# Designing an antibody against a retrotransposon gag domain-containing protein

The target is a retrotransposon gag domain-containing protein from Dorcoceras hygrometricum.

Target sequence: MREMGVVISWESFRTTFHQEYTLESYYNTKEREFVNLVQGNLKVAEYARQFSSLLSYAPHVANQEWTKQSRFLRGLRPDLFQLVLAGSPSNYAEAVDRTIDI

Starting antibody Fv, with heavy (H:) and light (L:) chains each numbered sequentially: VH: QVQLQQSGADLVRPGASVKLSCTASGFDIYRRSMHWVKQRPEQGLEWIGRILPLVDDIKYAPKFQDKATLTADTSSNTAYLQLSSLTSEDTAVYYCGRGNILDSWGQGTTLTVSS VL: DIVMTQSQKLMSTSVGDRVSITCKASQIVSSWLAWYQQKPGQSPKPLIYLASNRYTGVPDRFTGSGSGTDFTLTINNVQSDDLADYFCLQHYRLPNTFGAGTKLELK

Predicted structure:
């Protein structure tokens, strides 16, 4: 597609390709960070913050409410997971609200 | 150290609107939910709703869905409760509280709706 | 909505007594129940969270117990400073709901 008087040069192509590859690598890094995210030694509020921040890099999770909730809960340390699971939160926001108090 | 400072008592006429404030110190409201509770002598304590800035979510009790609007300004660390179309039934003390467990309460704001 | 029932509206007691205040939920609330103390002209003060855990600074003569639907706040060795209204709160399902309260007074 030829657009609006722009001349595609070899240098312009290389610059565009490098920028797109760098953005793809960054996005893949963030998606991997999300897949590996667990509470571990984090305070619950910090775990929740990181989870919320990384959701945009995992649209297949972010767009499905029960997947989002389930993924969040399974990353909690085990004692919190059991406590909140027994409370059967209705959705992701309620799971977050309950856990950040503790 | 944790404190919730609420706006002062207010006297308003029926049909008006009012916006009550709750300013937090000792914690960041961005990282915790803020809850609002209405207290009347004969009806006791009623949960109005909560705002959860971390995930940009707001929930209301059904009876307050068309009465209350919750907002938060994280830069000023302040949560707000707006009440619309005021009637005598809105005369009450209003509390803000931190978290679903309400582990810290403001001092309360007395709202009087009188013609 | 889950209804929280405190069947005793008023309890008369003496200093040194043991008092039990009950709270019953219309549905299972697991352990998502809290207790608050309120004195005239003051905001509620948190006492117990998750049915049985005392907040820091709450005397150990206050004990929360129960799970599911039936909960009890027990005050051992009642002091004059304990004369107040006591409310339970369920925060298991929105909307969160409070009991109507139990007023503790001296004989």
């Amino acid at each position: 597609m030829r657009e609006m008087g722009v001349v595609i040069s070899w240098e312009s192509f290389r610059t565009t390709f490098h920028q797109e590859y760098t953005l793809e690598s960054y996005y893949n890094t963030k998606e991997r960070e999300f897949v590996n995210l667990v509470q571990g030694n984090l305070k619950v509020a910090e775990y929740a913050r990181q989870f919320s921040s990384l959701l945009s890099y995992a649209p297949h999770v972010a767009n499905q409410e029960w997947t989002k909730q389930s993924r969040f809960l399974r990353g909690l340390r085990p004692d919190l997971f059991q406590l909140v699971l027994a409370g059967s939160p209705s959705n992701y926001a309620e799971a977050v609200d309950r856990t950040i108090d503790i | 150290q944790v404190q919730l400072q609420q706006s002062g008592a207010d006297l308003v006429r029926p049909g008006a609107s009012v916006k009550l404030s709750c300013t937090a110190s000792g914690f960041d409201i961005y990282r915790r939910s803020m809850h609002w509770v209405k207290q009347r002598p004969e009806q006791g304590l009623e949960w109005i709703g909560r705002i959860l800035p971390l995930v940009d979510d707001i929930k209301y009790a059904p009876k307050f869905q068309d009465k209350a609007t919750l907002t938060a300004d994280t830069s000023s660390n302040t949560a707000y409760l707006q009440l619309s179309s005021l009637t005598s039934e809105d005369t009450a003390v209003y509390y803000c509280g931190r978290g679903n467990i309400l582990d810290s309460w403001g001092q309360g704001t007395t709202l009087t709706v009188s013609s | 909505d889950i209804v929280m029932t405190q069947s005793q509206k008023l309890m008369s007691t003496s200093v040194g007594d043991r008092v039990s205040i009950t709270c019953k939920a219309s549905q299972i609330v697991s352990s998502w129940l809290a207790w608050y103390q309120q004195k005239p002209g003051q905001s509620p003060k948190p006492l117990i969270y998750l049915a049985s855990n005392r907040y820091t600074g709450v005397p150990d003569r206050f004990t929360g117990s129960g799970s599911g639907t039936d909960f009890t706040l027990t005050i051992n060795n009642v002091q004059s400073d304990d004369l107040a209204d006591y409310f339970c709160l369920q925060h298991y399902r929105l909307p969160n709901t409070f009991g109507a309260g139990t007023k503790l007074e001296l004989k």

All structures and effects described here come from computation, not from experiment.

## The heavy-chain loops and their light-chain neighbours

Could R to Y at position H:32 weaken the interaction with the target?

Prediction: Yes, it likely weakens it. H:R32 forms a salt bridge with the target's D101 (target residues carry no prefix), whereas tyrosine only rests against it. Some new packing elsewhere apparently cannot replace the charge pair.

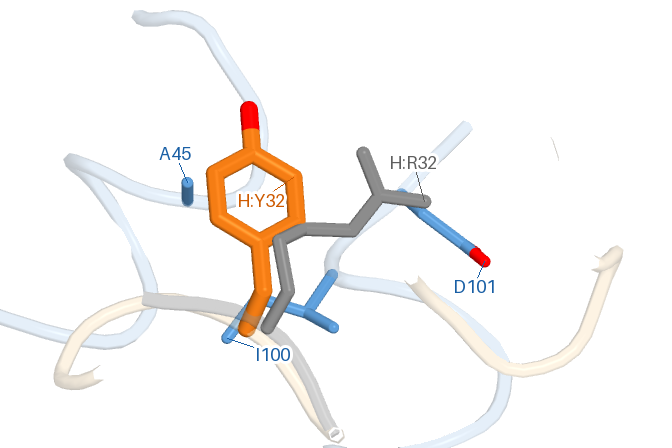
R to Y at H:32 near A45, I100 and D101, with the old side chain gray, the new one orange and target residues blue. Here and below, any dashes link polar atoms that lie close in one sampled model; a bond that most other predictions lack is treated as absent in the text.

Would one anticipate weaker binding from R to G at position H:50 with Y to P at position L:92?

Prediction: Yes, much weaker, and the mutant cannot be placed reliably. Glycine cannot reproduce H:R50's salt bridges to E94 and D97, and proline may disturb the backbone hydrogen bond from L:92 to R98. Either could be responsible.

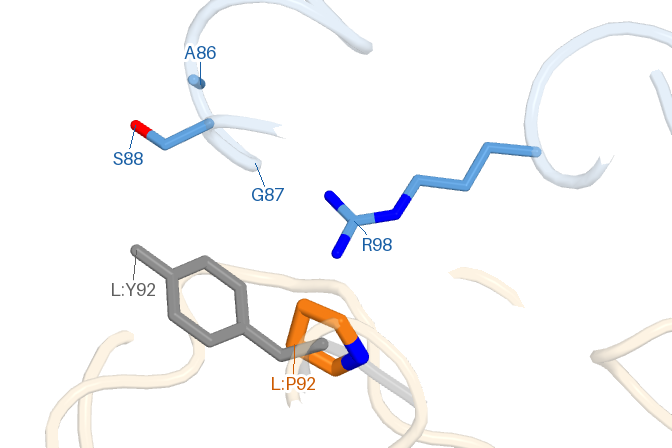
Y to P at L:92, laid onto the earlier pose, near A86, G87, S88 and R98.

Is the mutant with L to I at position H:52 and I to T at position H:101 a poorer binder than the running best?

Prediction: Yes, far poorer, with no dependable model of the complex. H:L52 lies against A93, V96 and D97, while H:I101 touches D101 and hydrogen-bonds to it through the backbone. Altered branching or added polarity might spoil these fits.

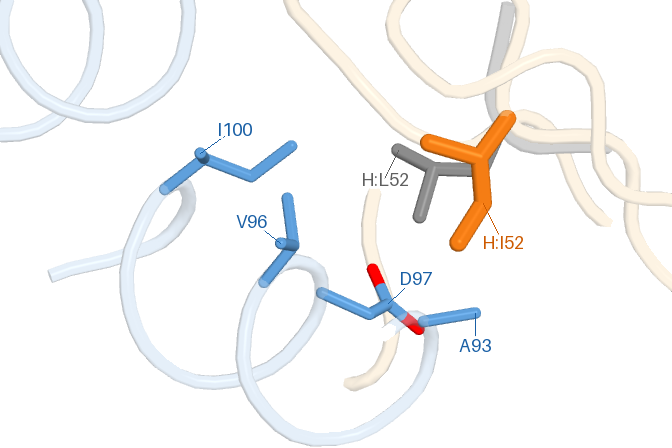
L to I at H:52 near A93, V96, D97 and I100.

Could L to G at position H:52 weaken the interaction?

Prediction: Yes, it likely weakens it greatly, leaving the binding arrangement uncertain. This lone mutation removes the side chain covering A93, V96 and D97, suggesting that the helix face needs hydrophobic bulk here.

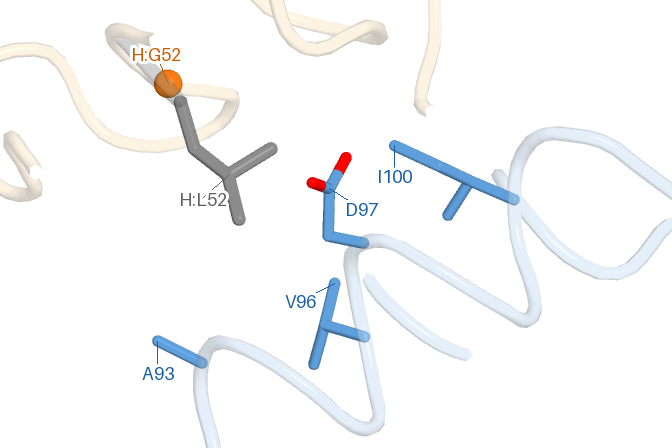
L to G at H:52, laid onto the earlier pose, near A93, V96, D97 and I100.

## Around R98 and E94

Would one anticipate Y to N at position L:92 to bind less well than the running best?

Prediction: No; one would anticipate better binding. Asparagine keeps tyrosine's contact with G87 and backbone hydrogen bond to R98, and adds a second hydrogen bond to R98. A compact amide seems to suit this arginine. The mutant becomes the running best.

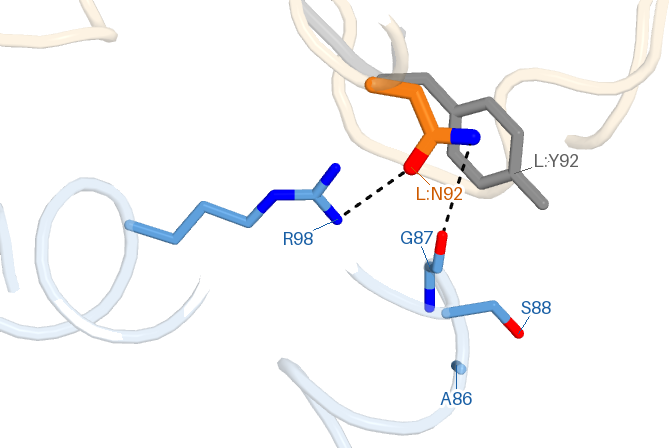
Y to N at L:92 near A86, G87, S88 and R98.

Is the mutant with K to G at position H:59 worse at binding?

Prediction: No, it is about equivalent. The lysine only grazes N91 and E94, so little seems lost when glycine makes no lasting contact. H:H35 gains a hydrogen bond to D97, but the mutation is not kept.

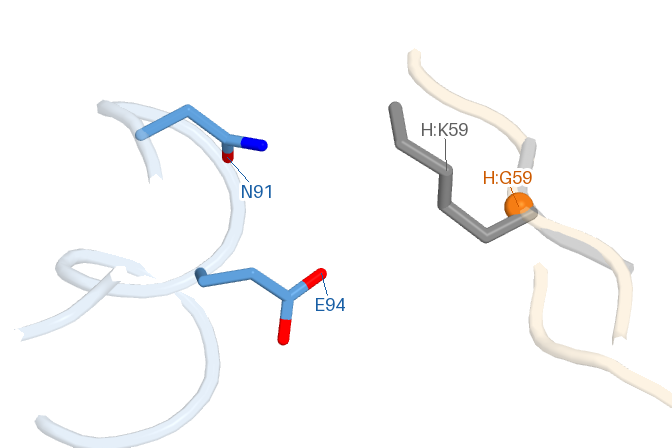
K to G at H:59 near N91 and E94.

## The first and third loops

Could R to E at position H:31 with S to K at position H:33 weaken the interaction?

Prediction: Yes, severely, and no convincing complex emerges. H:R31 pairs with E46 but sits near the like-charged R49; glutamate would reverse both relationships. Lysine may be too long to replace H:S33's hydrogen bond to D97. Their separate effects are unknown.

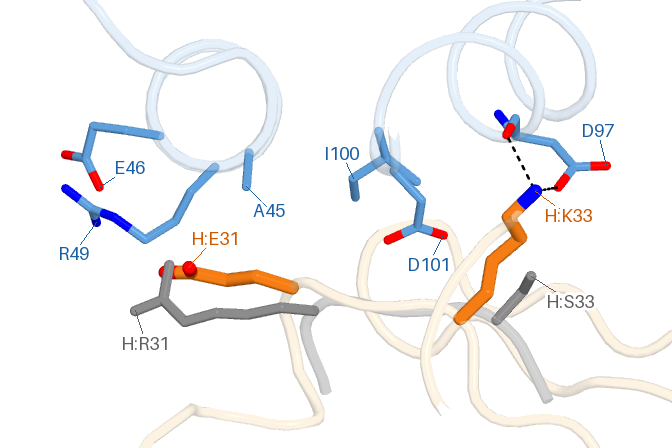
R to E at H:31 and S to K at H:33 near E46, R49, D97 and D101.

Would one anticipate weaker binding from G to S at position H:99 with S to D at position L:30?

Prediction: Yes, far weaker, with no trustworthy placement. H:G99 only brushes D101, and L:S30 only brushes A86 and G87. Such faint contacts do not explain the loss.

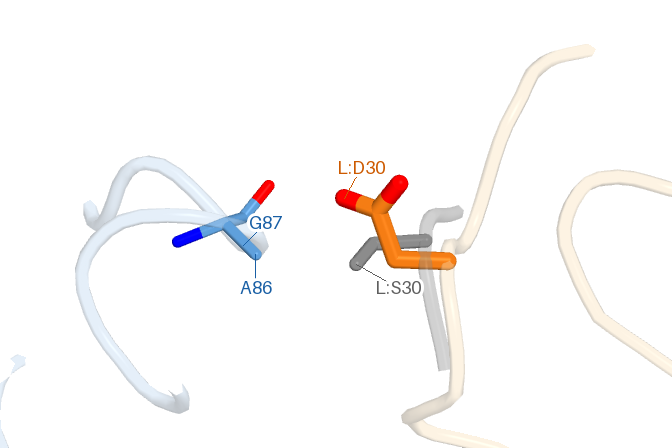
S to D at L:30 near A86 and G87.

Is the mutant with I to P at position H:101 a poorer binder?

Prediction: Yes, it is poorer. Isoleucine's packing and backbone hydrogen bond with D101 both disappear. Proline has no backbone NH to donate, which probably contributes, and a new hydrogen bond from H:N100 to D97 does not compensate.

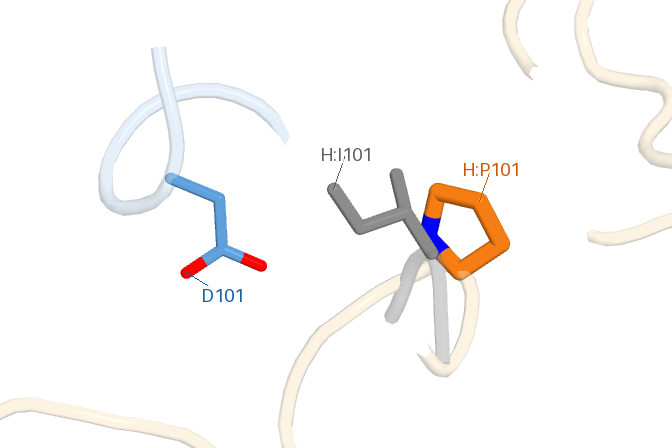
I to P at H:101 near D101.

Could R to V at position H:31 with L to I at position L:50 weaken the interaction?

Prediction: Unlikely; it should strengthen it. Valine gives up the E46 salt bridge but escapes repulsion from R49 and nestles against A45 and I100. H:D28 now pairs with R49, H:R32 touches I100, and H:H35 hydrogen-bonds to D97. L:I50 retains the contact with L83 and also reaches I102. The credit cannot be divided, and both mutations join the running best.

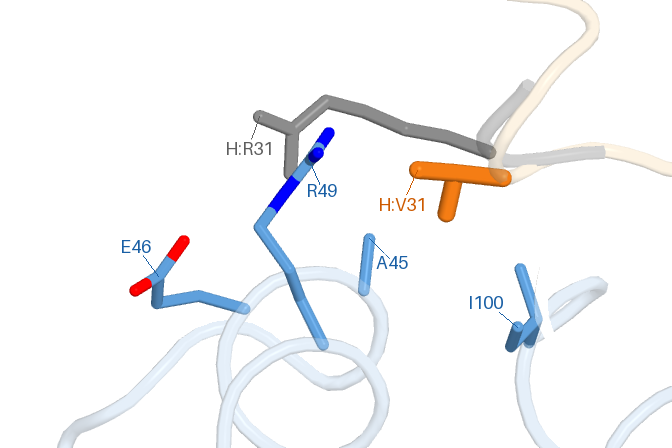
R to V at H:31 near A45, E46, R49 and I100.

## The helix face around D97

Would one anticipate I to F at position H:29 with L to F at position H:52 to bind less well than the running best?

Prediction: No; better binding is anticipated. H:L52 by now packs only against D97, while phenylalanine also covers V96. L:W32 gains a hydrogen bond to A86's backbone, although H:V31 loses its packing. Neither residue at H:29 steadily touches the target, but an indirect contribution is possible. Both mutations are carried forward.

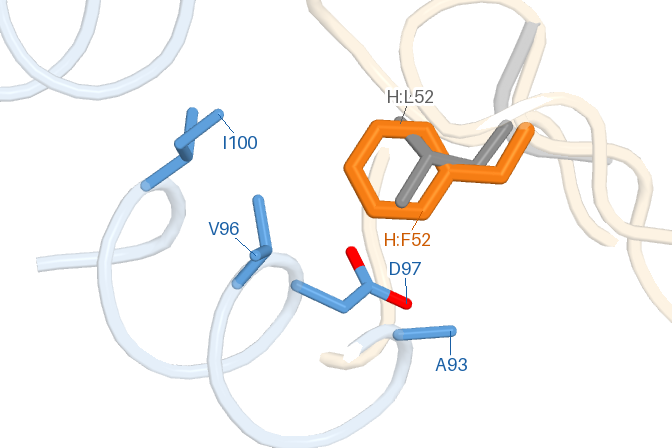
L to F at H:52 near A93, V96, D97 and I100.

Is the mutant with S to D at position H:33 and I to T at position L:50 worse at binding?

Prediction: Yes, much worse, and its position on the target is unresolved. Aspartate would put a negative charge beside D97, where serine makes a hydrogen bond. Threonine offers L83 less hydrophobic surface. Either or both may matter.

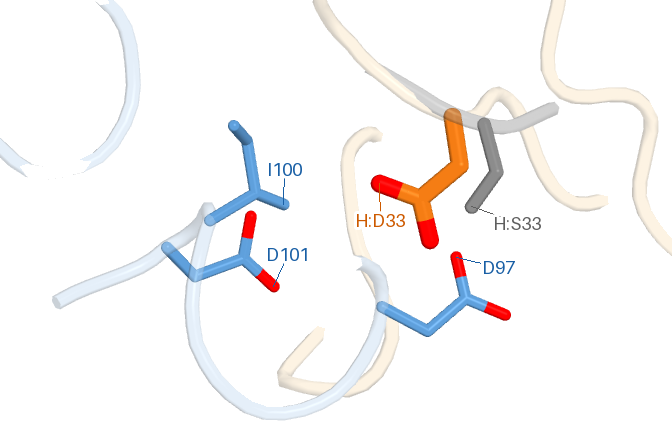
S to D at H:33 near D97, I100 and D101.

Could R to Y at position H:32 with S to N at position H:33 weaken the interaction?

Prediction: Yes, it likely weakens it greatly. Asparagine still hydrogen-bonds to D97, but tyrosine loses arginine's contact with I100 and salt bridge to D101. The H:H35 bond to D97 and H:R50 bridge to E94 also vanish, despite new bonds from H:N100 to D97. Tyrosine alone was unfavorable earlier, so it plausibly shares the blame.

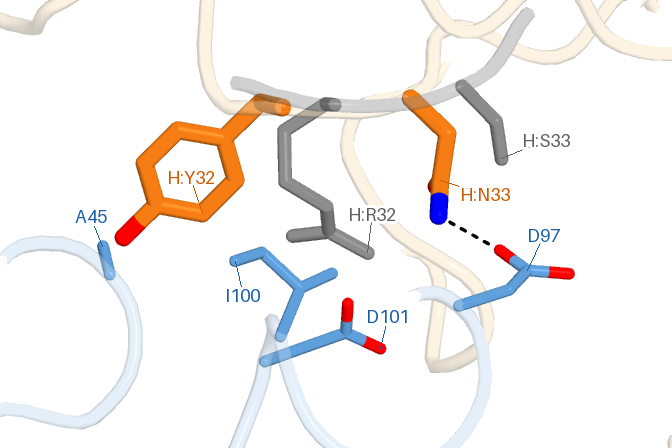
R to Y at H:32 and S to N at H:33 near A45, D97, I100 and D101.

Would one anticipate weaker binding from S to N at position H:33 with R to F at position H:50?

Prediction: Yes, far weaker, with no reliable binding arrangement. Phenylalanine cannot replace arginine's salt bridges to E94 and D97, and asparagine may crowd serine's place beside D97. Neither mutation is tested alone.

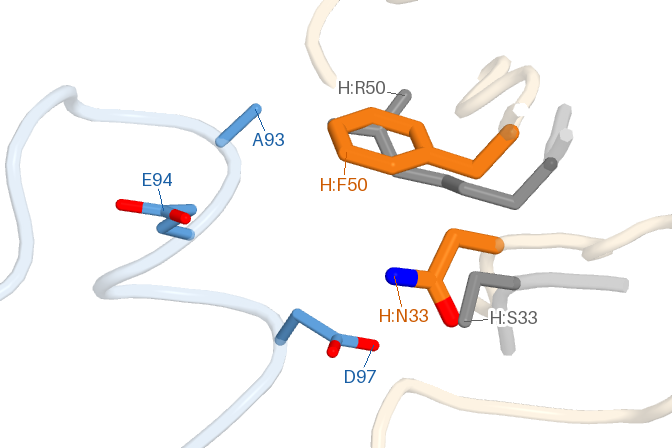
R to F at H:50 and S to N at H:33 near A93, E94 and D97.

## From D101 to the light-chain contacts

Is the mutant with G to F at position H:99 a poorer binder?

Prediction: Yes, far poorer. Glycine scarcely meets D97 and D101, while phenylalanine presses against I100 and D101. However, H:R32 loses its salt bridge and H:H35 its hydrogen bond, suggesting that the ring crowds out more valuable polar contacts.

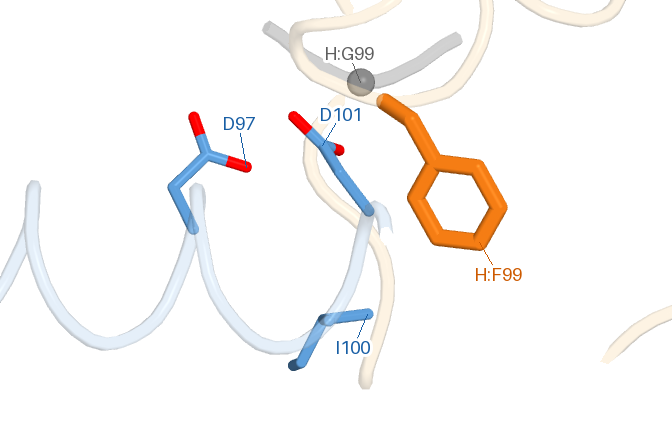
G to F at H:99 near D97, I100 and D101.

Could N to Y at position L:92 weaken the interaction?

Prediction: Yes, it likely weakens it. The restored tyrosine touches G87 and keeps the backbone bond to R98, but loses the second hydrogen bond. L:W32 also loses its contacts with L83 and A86's backbone. This reversal supports the value of asparagine.

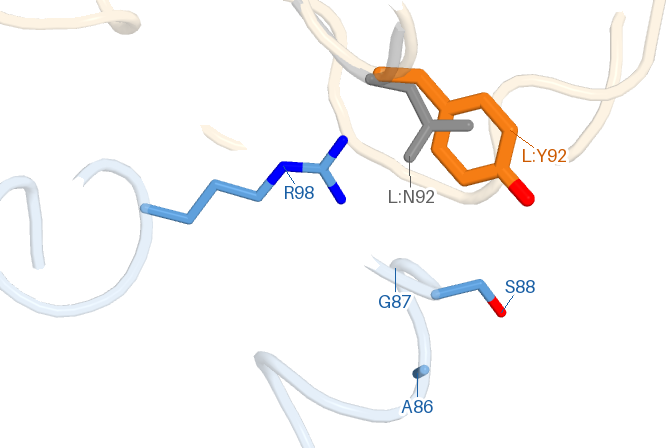
N to Y at L:92 near A86, G87, S88 and R98.

Would one anticipate F to W at position H:52 with L to F at position L:94 to bind less well than the running best?

Prediction: Yes, much weaker binding is anticipated. Tryptophan adds A93 and I100 to the contacts with V96 and D97, while L:F94 abandons leucine's contact with E94 and only skims D97. H:S33 and H:H35 lose their bonds to D97, and H:R50 its bridge to E94. Either larger ring might displace this network.

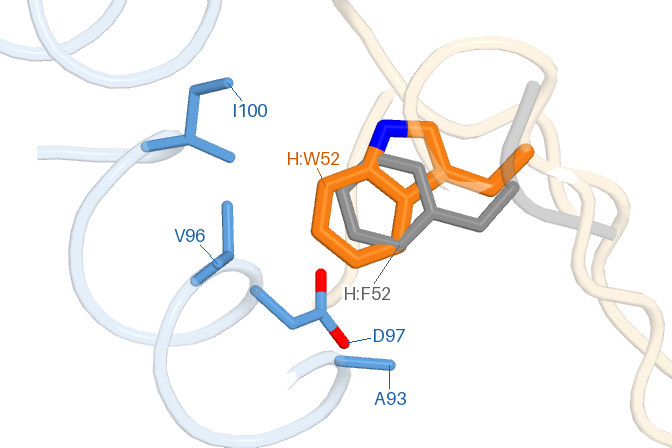
F to W at H:52 near A93, V96, D97 and I100.

## The whole interface

The best design carries H:F29, H:V31, H:F52, L:I50 and L:N92. It has a confidently modelled interface and is predicted to bind far better than the start.

Final sequence: VH: QVQLQQSGADLVRPGASVKLSCTASGFDFYVRSMHWVKQRPEQGLEWIGRIFPLVDDIKYAPKFQDKATLTADTSSNTAYLQLSSLTSEDTAVYYCGRGNILDSWGQGTTLTVSS VL: DIVMTQSQKLMSTSVGDRVSITCKASQIVSSWLAWYQQKPGQSPKPLIYIASNRYTGVPDRFTGSGSGTDFTLTINNVQSDDLADYFCLQHNRLPNTFGAGTKLELK

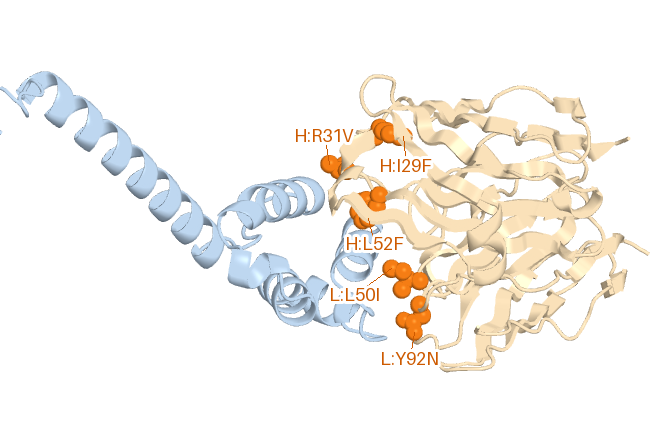
The final complex, with the target pale blue, the binder pale orange and side chains that differ from the start as orange spheres.

The predictions favor positive and polar partners for the target's acidic helix face: H:R32 for D101, H:R50 for E94 and D97, and H:S33 and H:H35 for D97. The backbone at H:N100 and H:I101 also bonds to D101, and a compact amide at L:92 suits R98.

Around this network, they favor hydrophobic side chains: H:F52 on V96, H:L54 on A48 and R49, H:V55 on Y92, A93 and V96, and L:W32 and L:I50 on L83. Valine at H:31 is favored only as part of a pair.

They disfavor tyrosine at H:32 or L:92, glycine at H:52, a bulky ring at H:99 and proline at H:101. Replacing H:S33 or H:R50 also looks risky, although that evidence comes only from paired mutations. Extra packing appears worthwhile only when the polar contacts to E94, D97 and D101 survive.